The target is a GNAT family N-acetyltransferase from Varibaculum.

Target sequence: MSTPMQIRQAETARDMLDIFATRRAVFHLEQGISLDREIDDIDFAQGTIHLLGEDASGTIAAARISPPKIGIPSDLAEMFPQLPRDTITGKLGRFAVLPAARGCGNGKELVLGAERLALSNWGSSEGGGVVLLQVAAQAPVIGFYQKLGYRLVTSRDPYLDAGIEHRDLVKLVEPQASVVQFPGRWL

Starting minibinder sequence: MLEAVQDYLREVVSSGESNEEKIKKIEELLKELEEAFEGSDDDDKEMLKYMIGLVKKIIRLLRKNQ

A model of the two together, with the target as the first chain:
């Protein structure tokens, strides 16, 4: 088993340079997405969380958590009728893992790391201790998100973005069940 | 060109200079990129727009951490 990627929130200008280089390698160079769409207004918005994954070689992964919104869109509220009206809703995106770092679980760890950061930053008592997270998944990777507990938002139609079919998925992220295990055996 | 901009930004942000001095250098770069953008054709505008966005984000982070 390879050494796990370490995930952290970006703090410095150097971190952001590495994040943008990682995103460009995956989205522009590999997938052919136009550079003029790569850096957008969300990258500059207050409350956006950027994160990176690193190993001994440097930065190998990047992700973005859009600024949170207070409240649940009505179609999502139908999927989660017990949630308080003021539940924090967020959106995850810009998931990039360099090709050489794929095939060893880094994509899963990146999504789970983004969930933990969103929860730790927004899952306070004000948000009911949970966060509702959305992703826009390219069609080939919908199954990947479903295995991580994401559900299709069936009220929303598939759509094309950059010629690729996308679907919206959503997951209610709660404090981990492993919190009930005895702390002395962990960490 | 893009590689050169990234290398320069990496050098500036990693230097021992103050954030104010780093910002000054990077603002000079931003002006050059914006001038090049105005005079460029469509093919170059995509790359220049990306570089401008990158430089602006870096300046913003340096100002936040002053």
């Amino acid at each position: 088993m390879s050494t796990p990627m370490q995930i952290r929130q970006a703090e410095t200008a150097r971190d952001m340079l590495d994040i943008f280089a990682t995103r460009r390698a995956v989205f522009h160079l590999e997938q052919g997405i136009s550079l003029d769409r790569e850096i957008d207004d969300i990258d500059f918005a207050q409350g956006t969380i950027h994160l990176l994954g690193e190993d001994a070689s440097g930065t190998i992964a990047a992700a973005r958590i859009s600024p949170p919104k207070i409240g649940i869109p009505s179609d999502l509220a139908e999927m989660f009728p017990q949630l308080p009206r003021d539940t924090i809703t967020g959106k995850l995106g810009r998931f990039a893992v360099l090709p050489a770092a794929r095939g060893c679980g880094n994509g899963k760890e990146l999504v789970l790391g983004a969930e933990r950061l969103a929860l730790s930053n927004w899952g306070s008592s004000e948000g009911g201790g949970v966060v509702l997270l959305q992703v826009a998944a390219q069609a080939p990777v919908i199954g990947f998100y479903q295995k991580l507990g994401y559900r299709l938002v069936t009220s929303r139609d598939p759509y094309l973005d950059a010629g690729i079919e996308h679907r919206d998925l959503v997951k209610l992220v709660e404090p981990q069940a492993s919190v009930v295990q005895f702390p002395g055996r962990w960490l | 060109m893009l590689e050169a901009v990234q290398d320069y930004l990496r050098e500036v942000v990693s230097s021992g200079e103050s954030n104010e001095e780093k910002i000054k250098k990077i603002e000079e770069l931003l002006k050059e990129l914006e001038e090049a953008f105005e005079g460029s054709d469509d093919d170059d505008k995509e790359m220049l727009k990306y570089m401008i966005g990158l430089v602006k984000k870096i300046i913003r982070l340096l100002r936040k951490n002053q």

All structures and binding changes described here are computational predictions rather than measurements.

The first mutant carries L2→K, in binder helix 1, where the leucine rests against target R24. Modeling suggests that the binder loses much of its affinity, and the starting sequence remains the working design. No reliable pose emerges, but a lysine here would plausibly be repelled by the arginine.

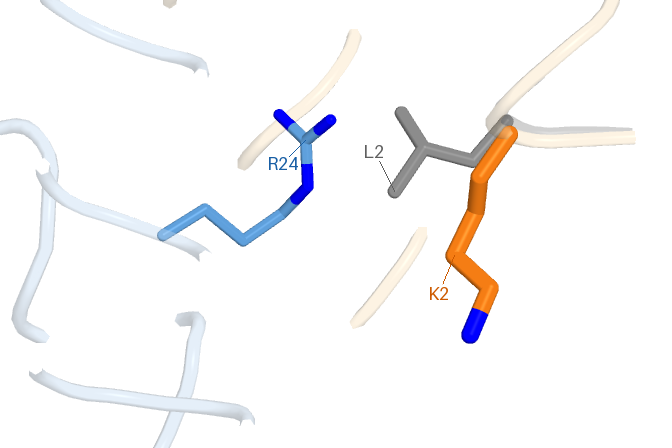
L2→K overlaid on the earlier pose beside target R24, with the old side chain gray, the new one orange and the target blue. Each close-up shows one of several predicted models, with close polar atoms joined by dashes; the text goes by what most predictions agree on, which may be fewer bonds.

In helix 3, L61→A shortens a leucine that contacts target M16. The prediction flags an affinity gain, and the mutation is kept. A61 lies against target A13, while binder I58 now reaches target M16, suggesting that a smaller side chain lets the helix settle more comfortably.

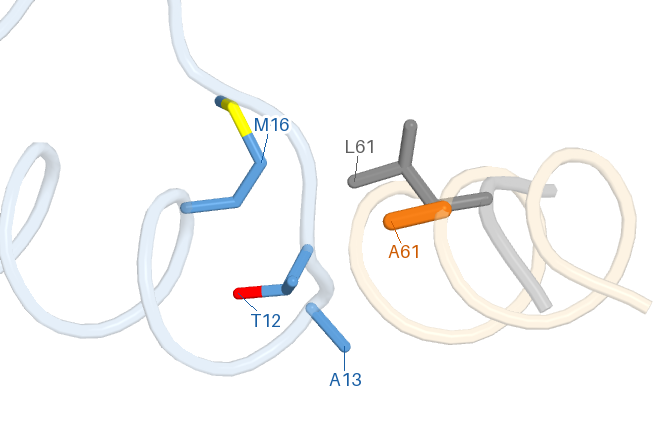
L61→A with target T12, A13 and M16.

Y50→L replaces a helix 3 tyrosine nestled among target R24, L35, E38 and I39. Following this mutation, the modeled complex shows severely impaired binding, so tyrosine stays. Leucine reaches only L35 and I39. Binder L2 also loses target R24, and binder E46 loses its hydrogen bonds to target S34 and the L35 backbone. The large ring probably braces this whole region.

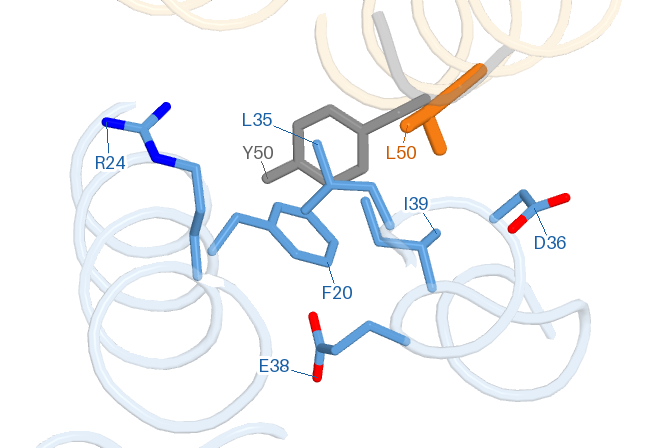
Y50→L with target F20, R24, L35, D36, E38 and I39.

One turn along, L54→D alters a leucine that leans on target F20. Predicted binding is far down against the working design, and the mutant is discarded. It cannot be placed with confidence, but burying a carboxylate against a phenyl ring is likely to be costly.

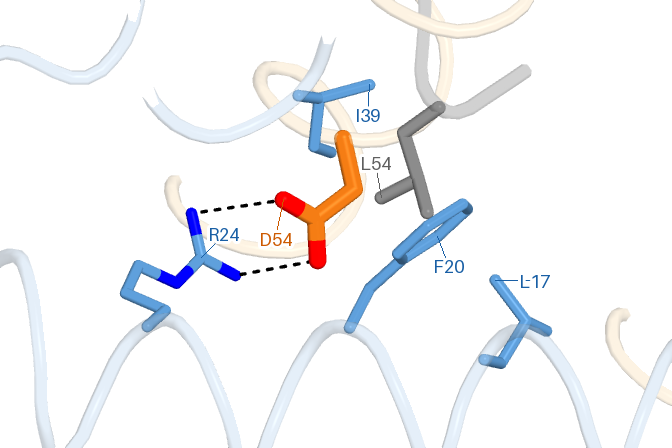
L54→D with target L17, F20, R24 and I39.

Near the end of helix 3, L62→K changes a leucine that touches target A13. Modeling suggests a large loss of affinity, and leucine is retained. The pose is uncertain, though the methyl group of alanine would presumably offer a charged side chain little compensation for leaving water.

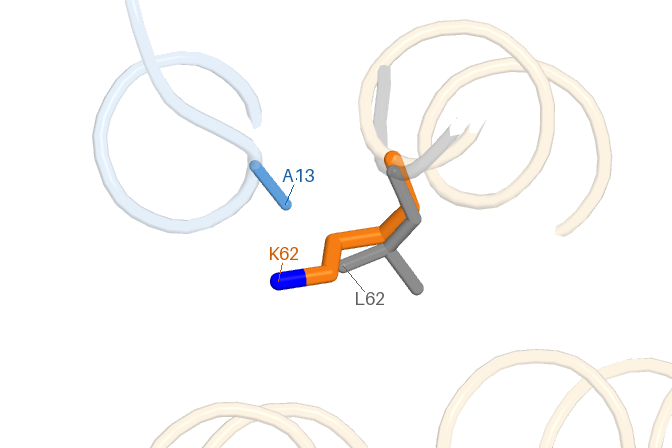
L62→K overlaid on the earlier pose beside target A13.

Y50→A removes the ring that spans target R24, L35, E38 and I39. The prediction flags a steep affinity loss, and the mutation is dropped. There is no dependable pose to inspect, but together with the leucine mutant, this suggests that smaller aliphatic residues cannot fill the tyrosine's place.

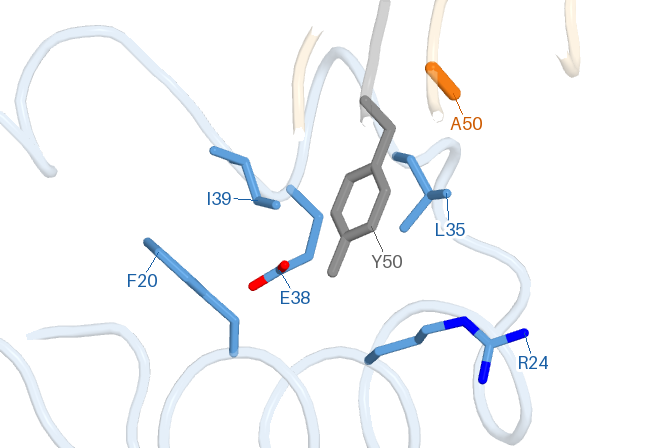
Y50→A with target F20, R24, L35, E38 and I39.

In helix 1, L9→Y enlarges a residue that meets target L17. After this change, predicted binding is greatly impaired, and the working design stands. The model finds no convincing arrangement; tyrosine may be too bulky or too polar for a close fit between leucines.

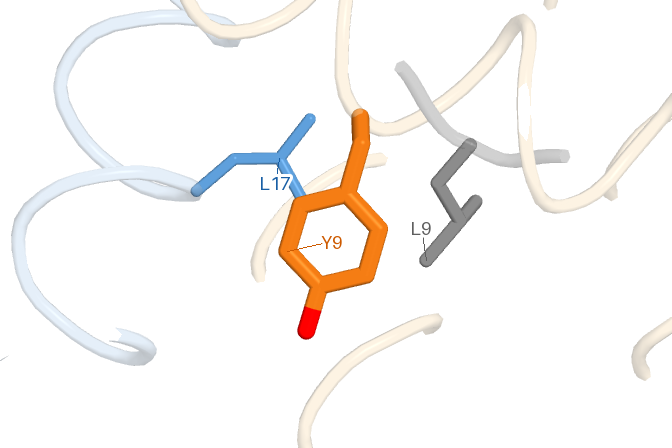
L9→Y overlaid on the earlier pose beside target L17.

L2→K is tried again, now alongside binder A61, with the leucine still contacting target R24. Computed binding falls far below that of the working design, and leucine stays. The pose is again unresolved, and repulsion between positive charges remains a reasonable explanation.

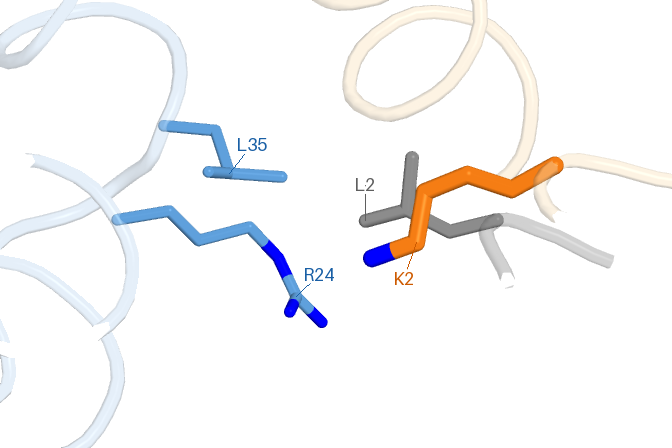
L2→K with target R24 and L35.

L62→M exchanges the leucine on target A13 for another hydrophobic residue. Modeling suggests that affinity drops sharply, and the mutation is rejected. Methionine still touches A13, so the contacts do not explain the loss. Since lysine also fares poorly, leucine's branched shape may matter.

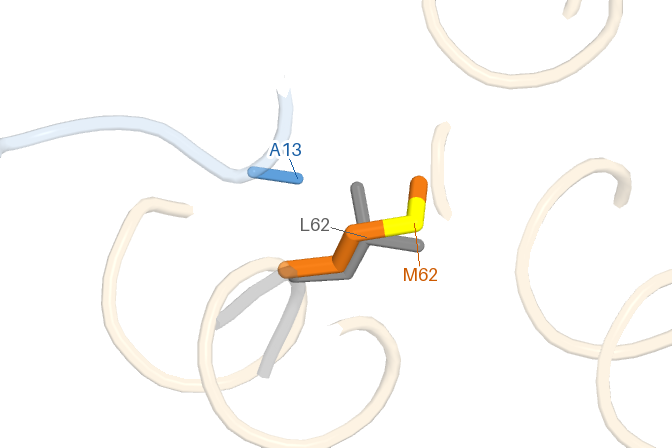
L62→M with target A13.

G53→S adds a side chain in helix 3, where glycine only grazes target I39 and F44. The prediction flags a gain in affinity, and serine joins the working design. It sits against target I39, which binder L54 now also contacts, while binder R10 gains contact with target R14. Serine may fill a small gap and steady the helix relative to flexible glycine.

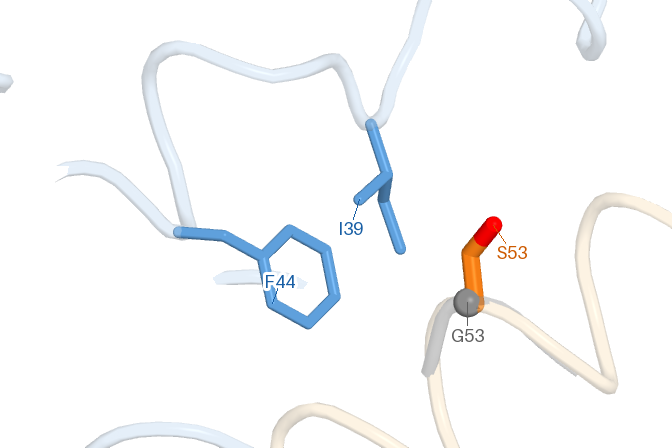
G53→S with target I39 and F44.

R10→Y replaces a helix 1 arginine that forms a salt bridge with target D18 and lies against the similarly charged target R14. Following the mutation, the modeled complex shows improved binding, and tyrosine is carried forward. It contacts target R14 and L17 and hydrogen bonds to D18, probably relieving repulsion while preserving a polar link.

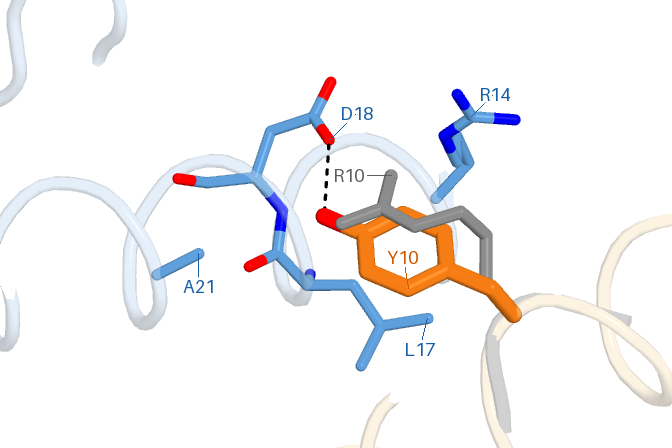
R10→Y with target R14, L17, D18 and A21.

In helix 3, R60→F changes an arginine that rests on target F44 and hydrogen bonds to its backbone. Predicted binding is about level with the working design, so arginine remains. Phenylalanine loses the hydrogen bond and scarcely reaches F44, though a new contact between binder M47 and target L35 may compensate.

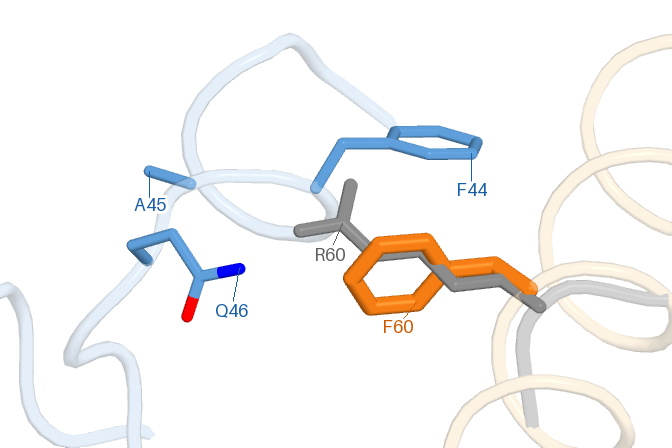
R60→F with target F44, A45 and Q46.

K57→I replaces a helix 3 lysine that contacts target M16, F20 and F44 and hydrogen bonds to the backbone of target D43. Modeling suggests that the binder gains affinity, and the mutation is adopted. Isoleucine fits among target F20, I39 and F44. This nonpolar patch apparently suits a branched hydrocarbon well enough to outweigh the lost hydrogen bond.

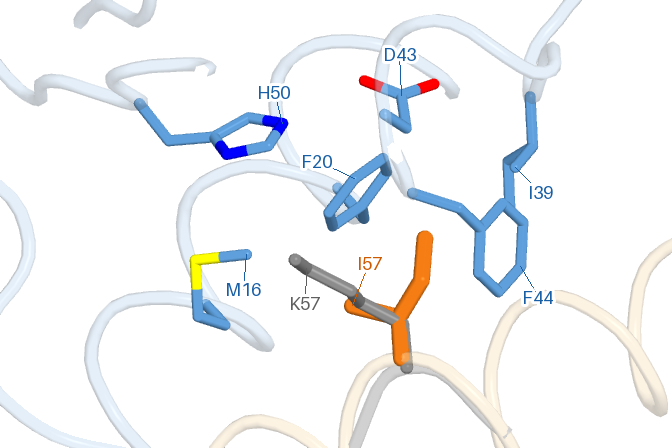
K57→I with target M16, F20, I39, D43, F44 and H50.

Near the binder's C-terminus, N65→E alters an asparagine that hydrogen bonds to the backbone of target E11. The prediction flags little change in affinity, and asparagine is kept. Glutamate touches target T12 and bonds to the backbone of target A13, seemingly trading one peripheral interaction for a comparable one.

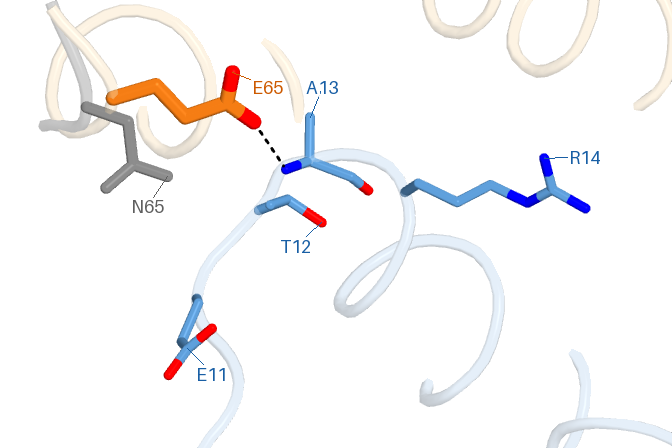
N65→E with target E11, T12, A13 and R14.

Q6→I changes a helix 1 glutamine that, in the working design, only brushes target A21 and R24. With this mutation, modeled binding is essentially unchanged, and glutamine stays. Isoleucine contacts R24 and binder Y50 gains a hydrogen bond to it, but binder L2 loses R24 and Y50 loses target E38. These shifts may cancel.

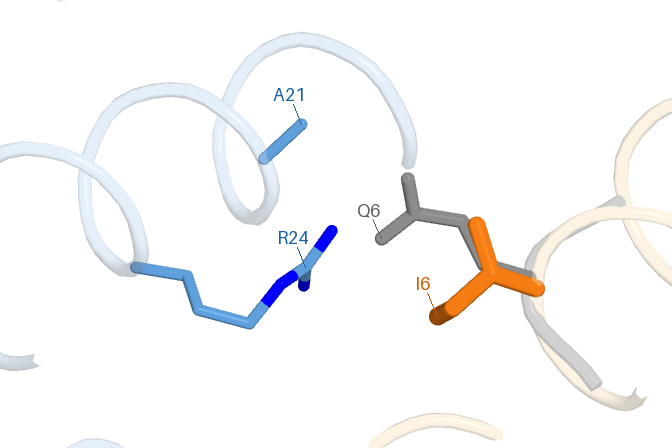
Q6→I with target A21 and R24.

Also in helix 1, S14→E replaces a serine that hydrogen bonds to target R14. Computed binding is roughly flat against the working design, which keeps serine. Glutamate lies along R14 and forms a salt bridge, whose benefit is perhaps offset by the cost of desolvating and ordering both side chains.

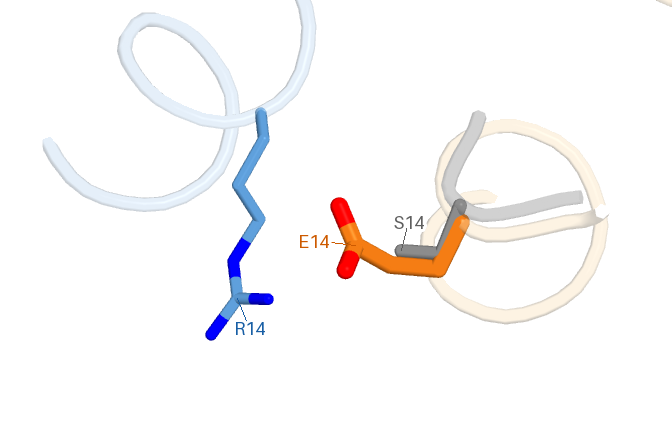
S14→E with target R14.

The best design combines R10→Y, G53→S, K57→I and L61→A. It has a confidently modeled interface and is predicted to bind far better than the starting design.

Final sequence: MLEAVQDYLYEVVSSGESNEEKIKKIEELLKELEEAFEGSDDDDKEMLKYMISLVKIIIRALRKNQ

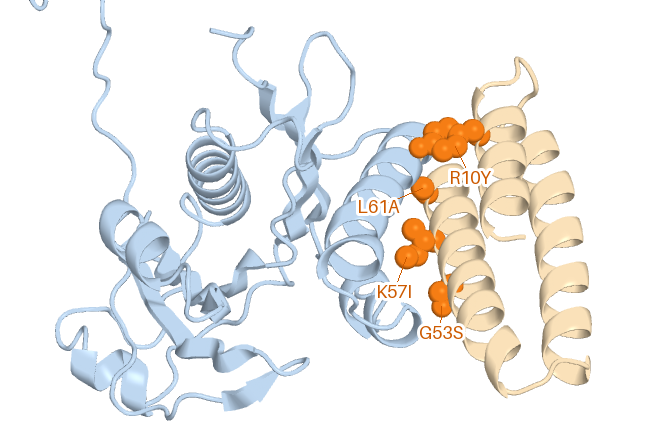
The final complex, with the target pale blue, the binder pale orange and the side chains that differ from the start as orange spheres.

Against this target, the predictions favor a largely nonpolar face built from binder helices 1 and 3. In helix 3, Y50 supplies a large ring spanning target R24, L35, E38 and I39, while hydrophobic L54 and I57 cover the patch around target F20. Small residues suit binder positions 53 and 61, with serine beside target I39 and F44 and alanine beside target A13, and position 62 prefers leucine even to methionine. In helix 1, the predictions favor leucines at positions 2 and 9, against target R24 and L17 respectively, and a neutral tyrosine at position 10 that lies on target R14 while hydrogen bonding to target D18.

They disfavor lysine at binder positions 2 and 62, aspartate at 54, a smaller residue at 50 and a bulky tyrosine at 9. Binder positions 6, 14, 60 and 65 tolerate the mutations tried, but neither a new salt bridge nor added hydrophobicity there brings a predicted gain.